# Fitting a nanobody to a RelE/StbE family toxin

How do we grip a surface that is partly greasy and partly charged? This site sets exposed strands beside helices, and mixes aromatic and aliphatic side chains with acids and bases. A binder has to cover the nonpolar parts without stranding polar groups that would otherwise be content in water.

Our target is a bacterial mRNA interferase toxin from a type II toxin-antitoxin system, in the RelE/StbE family.

Target sequence: MIIHVHRRFKKRYVKLSPFLREKIDRVIMLFEQTPFAPSLCNHALVGALKDKRAISVTSDIRIIYEMEGEHAVVLFLDVGRHGQVYK

Starting nanobody: DVQLVESGGGLVQPGGSLRLSCAASGRTSSKYPMGWFRQAPGKEREFVVAISRKGLAVDAVSLEGRFTISRDNAKNTVYLQINSLRPEDTAVYYCASDYPGRLLSMLVGEPPAYWGQGTLVTVSS

Numbering runs sequentially along each chain, with no antibody scheme. Every structure and verdict here comes from computation, and no affinity has been measured.

At the start, the binder's CDR2 loop meets the target's I3, V5, K10 and E32, while framework residues V61 and E64 reach target R7. CDR3 lies against Y13, V14 and R21 on the target's helices. We change only the binder, and we build each candidate from the current lead, our best design so far, and compare the two.

## V58R and P100L

We begin with V58R and P100L. In CDR2, V58 rests against target V5 and K10, while P100 in CDR3 only grazes M29. Carrying both changes, the binder is predicted to attach less firmly, so we keep the starting design.

The candidate has no reliable placement on the target. Arginine may be repelled by K10, or losing proline may loosen CDR3, but we cannot separate the two.

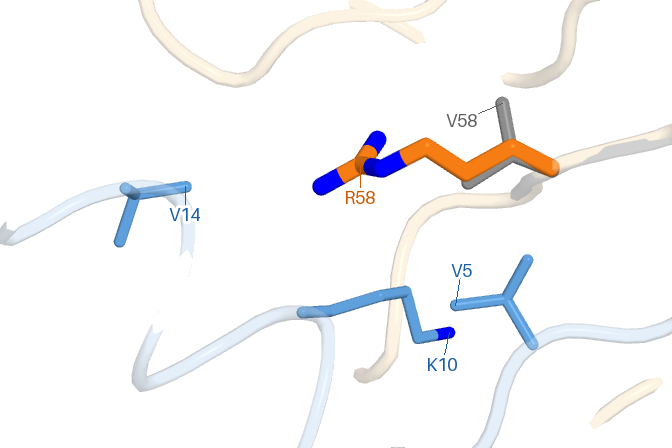
V58R is overlaid on the earlier pose near target V5, K10 and V14, with the old side chain gray, the new one orange and target residues blue. Throughout, dashed lines are the polar contacts of just the one model drawn; the text counts only contacts that most of the models share.

## A57T and P111G

Now take A57T and P111G. In CDR2, A57 forms a backbone-to-backbone hydrogen bond with target I3, and P111 in CDR3 has no lasting partner. The pair is expected to improve binding, and this candidate becomes the current lead.

T57 keeps that bond, G111 remains without a partner, and the pose shifts. Binder D59 gains hydrogen bonds to the target's I3 backbone and H4, and V58 gains packing on I3 while leaving K10. Binder S52 and K54 let go of E32. Threonine favors extended backbone and glycine adds flexibility, so either might help CDR2 settle along the target strand.

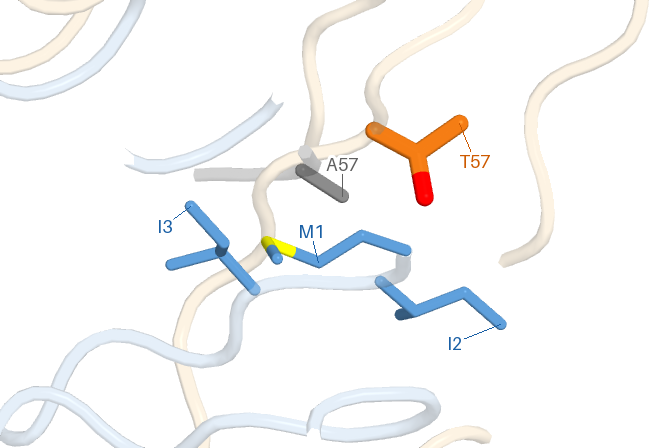
A57T is shown beside target M1, I2 and I3.

## R102Y and L107V

Both R102Y and L107V lie in CDR3. R102 brushes target E22, D25 and M29, while L107 sits against F9, K10 and Y13. Together they give a much worse binder, by prediction, and we drop them.

No dependable pose emerges. Tyrosine removes a positive charge near two acids, and valine shortens a packing side chain. Either could be responsible.

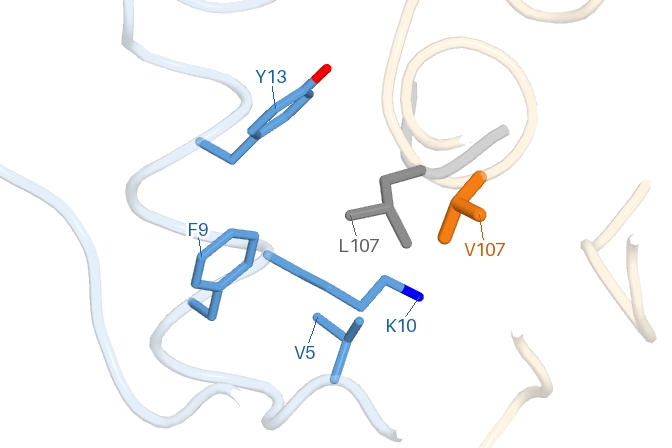
L107V is shown with target V5, F9, K10 and Y13.

## D59N

D59N swaps an acid for its amide in CDR2. D59 pairs its backbone with target I3 and V5, and both touches and hydrogen-bonds to H4. We classify this mutant as affinity-reducing in the model, and D59 stays.

Asparagine preserves the backbone pairing and the packing but loses the H4 hydrogen bond. Binder L104 also loses its backbone bond to target D25. The charged carboxylate is probably the better partner for this histidine.

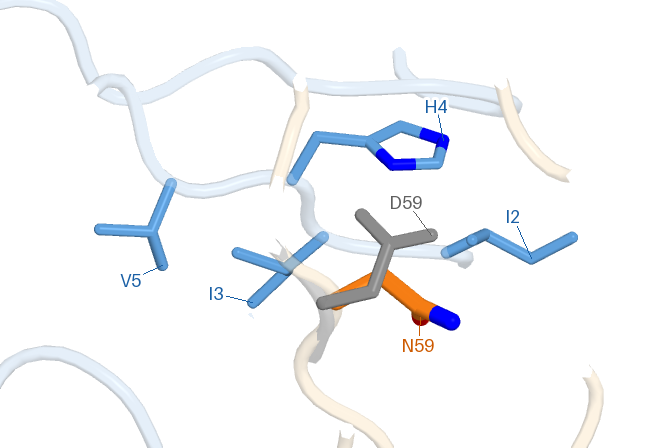
D59N is shown along target I2, I3, H4 and V5.

## L103A

Consider L103A, which trims a CDR3 leucine that leans on target M29. The computed outcome is a large loss of binding, so the current lead stands.

The model cannot place this candidate with confidence. A lone methyl group likely offers too little nonpolar surface to cover the methionine.

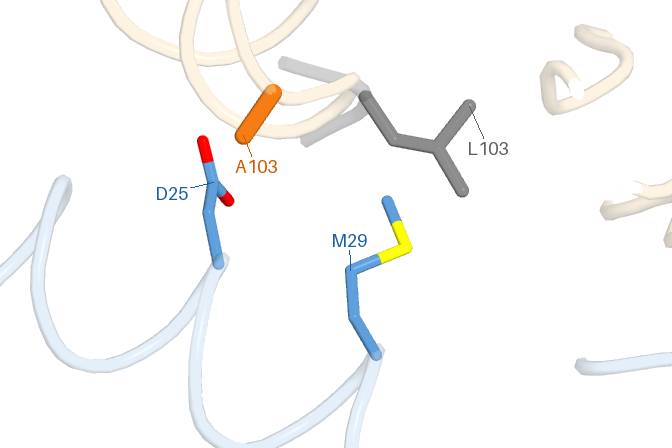
L103A is overlaid on the earlier pose near target D25 and M29.

## R102V

With R102V, we change only the arginine that skims target E22, D25 and M29. Carrying valine here, the binder is predicted to attach far less firmly, and we retain R102.

The pose becomes uncertain, which such light contacts hardly explain. Arginine may attract the acids from a distance or support the loop's shape. Notice that both its replacements so far have been uncharged.

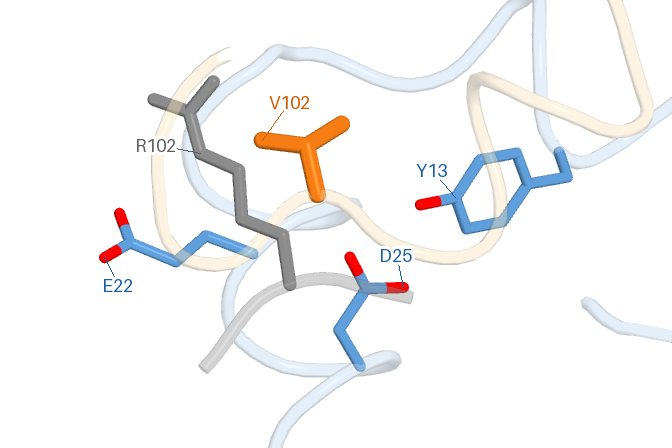
R102V is shown with target Y13, E22 and D25.

## D59L

D59L puts a nonpolar side chain where aspartate bonds to target H4 and pairs its backbone with I3 and V5. It is expected to weaken binding, and we set it aside.

Leucine keeps the backbone bonds and packs on H4, but the hydrogen bond to that histidine disappears, as does binder V58's contact with I3. Asparagine lacked the same bond, which suggests that filling this space is not enough.

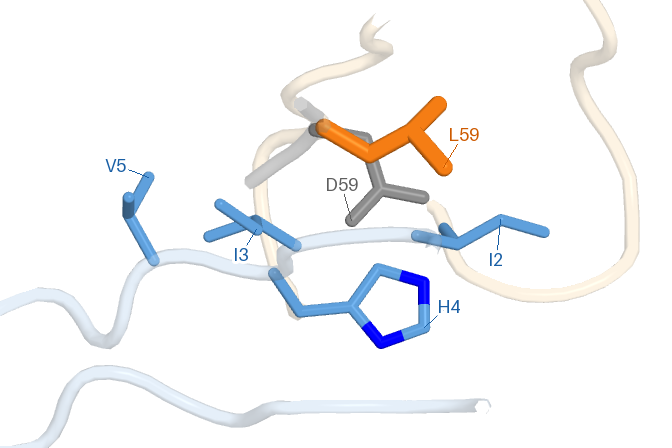
D59L is shown along target I2, I3, H4 and V5.

## L104H

Now look at L104H in CDR3. The leucine nestles among target F9, Y13 and I28, and its backbone hydrogen-bonds to D25. With histidine, the prediction is a far worse binder, so L104 remains.

We get no trustworthy pose. A flat, polar ring is probably a poor fit for a hydrophobic patch that offers its nitrogens few partners.

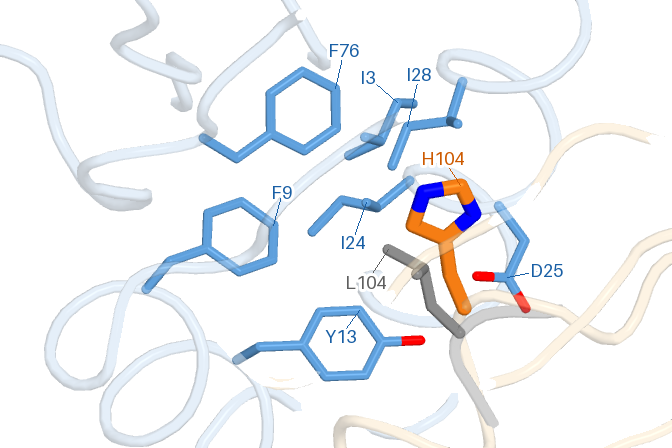
L104H is overlaid on the earlier pose among target F9, Y13, I24, D25 and I28.

## L104F, S105K and V108Y

Here we enlarge CDR3 with L104F, S105K and V108Y. L104 occupies the target's F9, Y13 and I28 patch, S105 lightly meets Y13 and D25, and V108 rests on Y13, V14 and R21. The model classes this mutant as strongly affinity-reducing, and we carry none of it forward.

Its position on the target is unresolved. Three larger side chains may crowd the helices, though we cannot single one out.

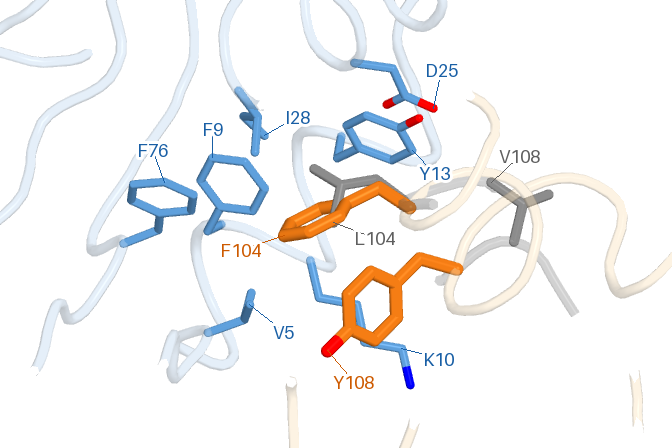
L104F and V108Y are shown with target V5, F9, K10, Y13, D25 and I28.

## L56F and L104V

L56F and L104V alter a leucine in each contacting loop. L56 in CDR2 lies against target M1, I3 and E32, and L104 against F9, Y13 and I28. The predicted outcome is a severe loss of binding, and both leucines stay.

No convincing complex forms in the model. Phenylalanine might overfill one space, or valine might underfill the other.

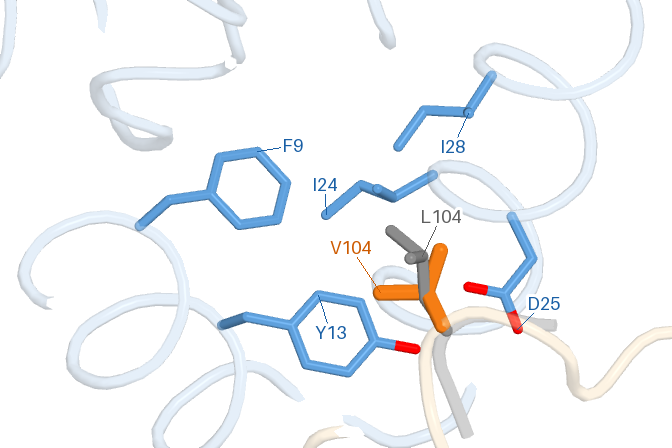
L104V is shown among target F9, Y13, I24, D25 and I28.

## T57L and L103V

We turn to T57L and L103V. T57 bonds through its backbone to target I3, and L103 contacts M29. With this pair, the binder is expected to hold on much less firmly, and the current lead is unchanged.

The model finds no secure pose. Leucine could disturb the strand pairing, or valine could alter how CDR3 sits, and this candidate cannot tell us which.

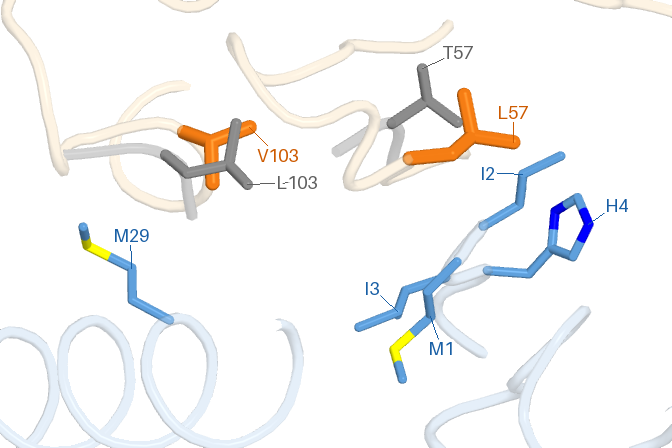
T57L and L103V are shown with target M1, I2, I3, H4 and M29.

## L56F

What about L56F by itself, replacing the leucine against target M1, I3 and E32? It is expected to weaken binding sharply, so we keep L56.

No reliable pose is found, and the rigid ring is plausibly too bulky here. Because this change suffices alone, its earlier pairing tells us little about L104V.

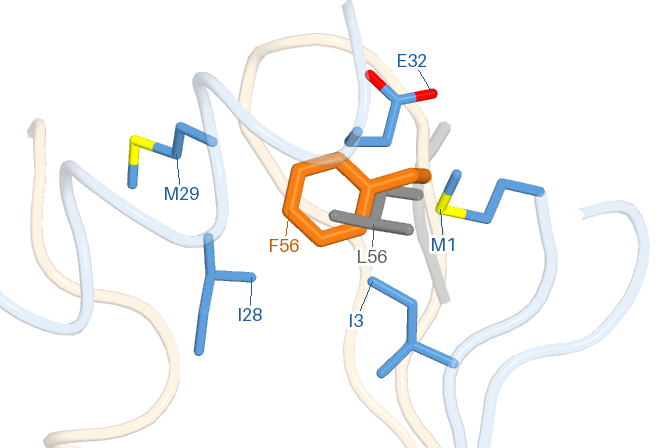
L56F is shown with target M1, I3, I28, M29 and E32.

## S52Y, L103V and M106F

This candidate combines S52Y in CDR2 with L103V and M106F in CDR3. S52 just reaches target M29, L103 packs against it, and M106 has no steady partner. The prediction is a better binder, and all three changes enter the current lead.

V103 now contacts target D25, I28 and M29 and makes a backbone hydrogen bond to D25. Binder T57 adds a backbone bond to M1, and L107 gains packing on V5. Neither new aromatic residue holds a target contact, so they may act by shaping the loops. No single change earns the credit, but valine at 103 is evidently acceptable in this setting.

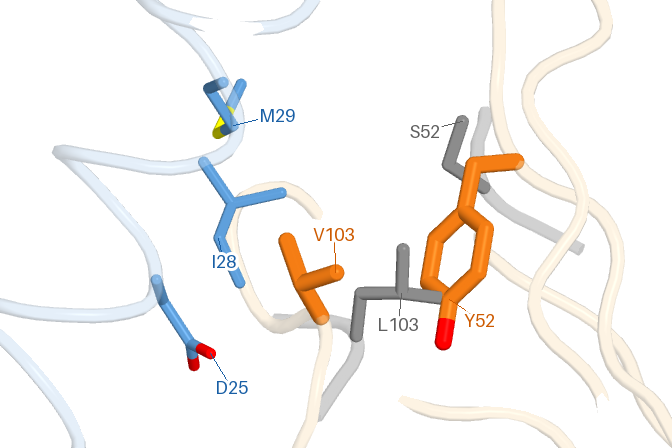
L103V and S52Y are shown with target D25, I28 and M29.

## K54T, L104R and L107V

Take K54T in CDR2, together with L104R and L107V. K54 grazes target Q33, L104 fills the F9, Y13 and I28 patch, and L107 touches V5 and Y13. The computed classification is strongly affinity-reducing, and we discard the set.

The binder cannot be placed with any certainty. Burying arginine's charge among hydrophobic residues is a likely cost, although the other changes may contribute.

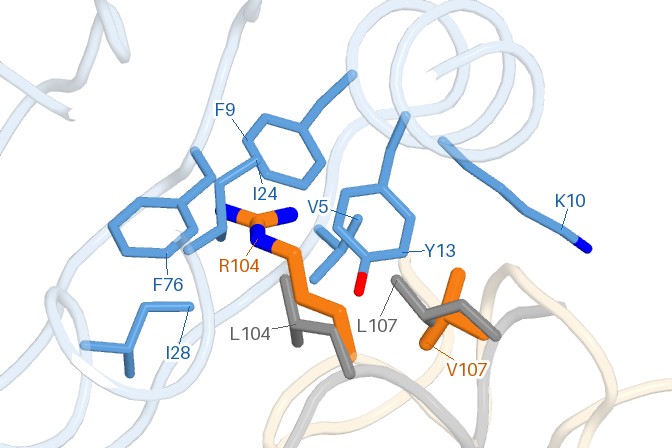
L104R and L107V are overlaid on the earlier pose near target V5, F9, K10, Y13, I24 and I28.

## G55R, L104F and S105D

Next come G55R in CDR2, L104F and S105D. G55 skims target M1, L104 sits among F9, Y13 and I28, and S105 brushes Y13 and D25. The modelled outcome is a large loss of binding, and the current lead stands.

F104 keeps leucine's contacts and also reaches target I24 and F76, while binder R53 gains a salt bridge to E32. But D105 puts a negative charge near target D25, R55 still only skims M1, and binder L56 loses its packing there. Repulsion or a strained CDR2 may outweigh the additions. More contacts need not mean a better design.

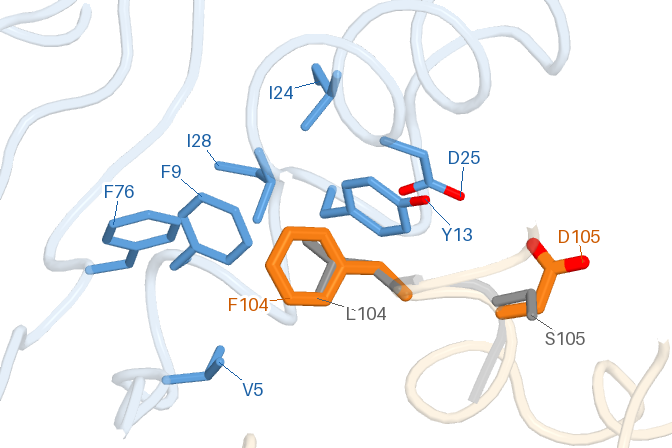
L104F and S105D are shown with target V5, F9, Y13, I24, D25, I28 and F76.

## K54P and L56A

K54P and L56A both sit in CDR2, where K54 lightly touches target Q33 and L56 covers M1, I3 and E32. Carrying them, the binder is predicted to attach far less firmly, so neither is kept.

P54 has no lasting contact and A56 retains only E32, although binder R53 again forms a salt bridge to that glutamate. Uncovering M1 and I3 is probably costly, and proline may also distort the loop.

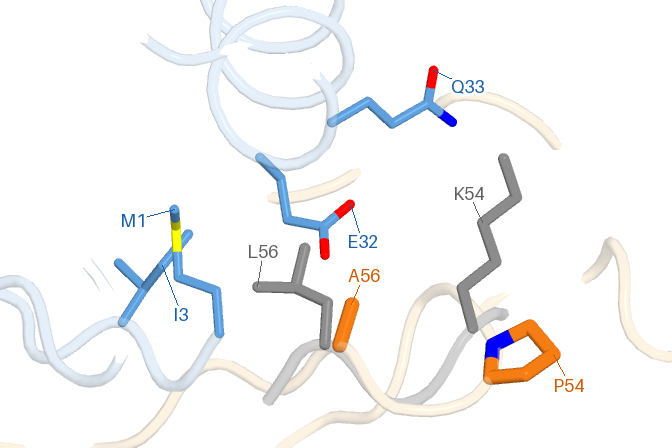
L56A and K54P are shown with target M1, I3, E32 and Q33.

## K54S

K54S shortens the lysine that brushes target Q33. It is expected to improve binding, and it joins the current lead.

S54 makes a hydrogen bond to target E32, while binder L107 gives up its packing on V5. A short, well-placed hydroxyl seems worth more here than a long, mobile positive charge.

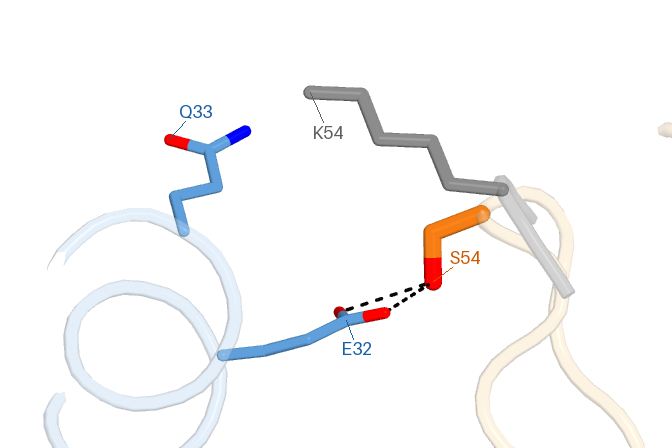
K54S is shown beside target E32 and Q33.

## L56K, D59Y and G101K

Now we try L56K, D59Y and G101K. L56 packs against target M1, I3 and E32, D59 bonds to I3, H4 and V5, and G101 in CDR3 grazes D25 and M29. The result is a much worse binder in the model, and we leave all three behind.

No credible pose remains. Lysines near acids may look attractive, but this set also removes a hydrophobic contact, the carboxylate facing H4 and a flexible glycine. Any of those losses could matter.

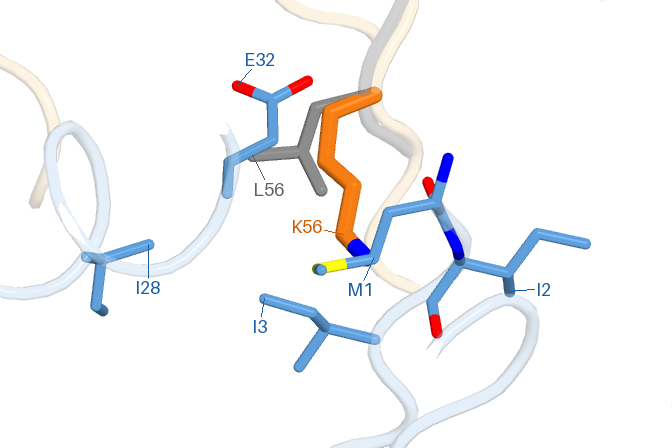
L56K is overlaid on the earlier pose near target M1, I2, I3, I28 and E32.

## Y52T

Y52T replaces a CDR2 tyrosine that has no steady contact with the target. We classify this mutant as strongly affinity-reducing by prediction, and Y52 stays.

Threonine has no steady contact either, so the interface does not explain the result. The ring may brace the binder's own loops.

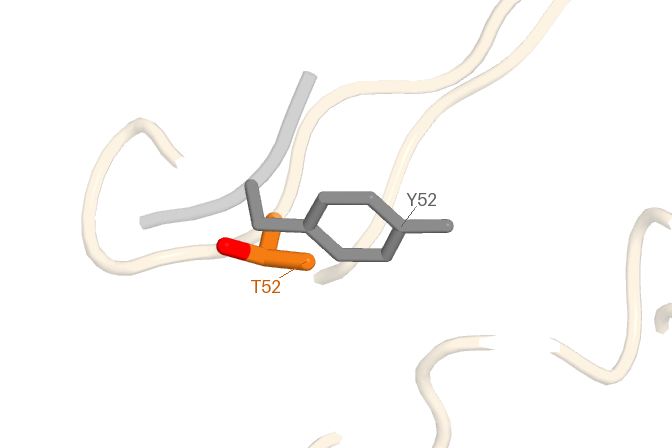
Y52T is shown with no target residue close enough to be drawn.

## What this target wants from a binder

Our best design carries S52Y, K54S, A57T, L103V, M106F and P111G. It is predicted to bind far better than the starting nanobody, with a confidently modelled interface.

Final sequence: DVQLVESGGGLVQPGGSLRLSCAASGRTSSKYPMGWFRQAPGKEREFVVAIYRSGLTVDAVSLEGRFTISRDNAKNTVYLQINSLRPEDTAVYYCASDYPGRVLSFLVGEGPAYWGQGTLVTVSS

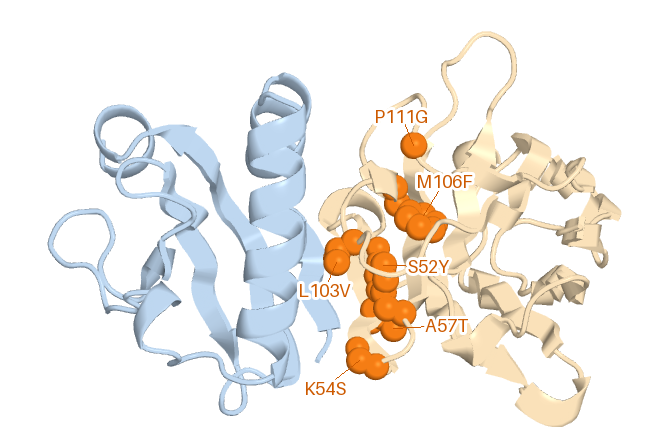
The final complex shows the target in pale blue and the binder in pale orange, with side chains that differ from the start as orange spheres.

The predictions favor a binder that pairs with the target's first strand. Binder T57 and D59, along with framework V61, make backbone bonds to M1, I3 and V5, and V61 also packs on H4, V5, H6 and L75. Around this pairing, the preferred side chains are aspartate at 59 for H4, leucine at 56 for M1 and I3, and a small serine at 54 for E32.

On the helices, the predictions favor medium-sized aliphatic residues. Binder V103 covers target I28 and M29, L104 sits among F9, Y13 and I28, and V108 meets Y13 and R21. The backbones at 103 and 104 both bond to target D25. R102 and Y52 are worth keeping too, despite making little or no direct contact.

The changes to avoid, by these same predictions, are phenylalanine at 56, a neutral residue at 59, alanine at 103 and histidine at 104. With less certainty, because they come only in combinations, we would also avoid shrinking 56, burying a charge at 104 or placing an acid at 105 beside target D25.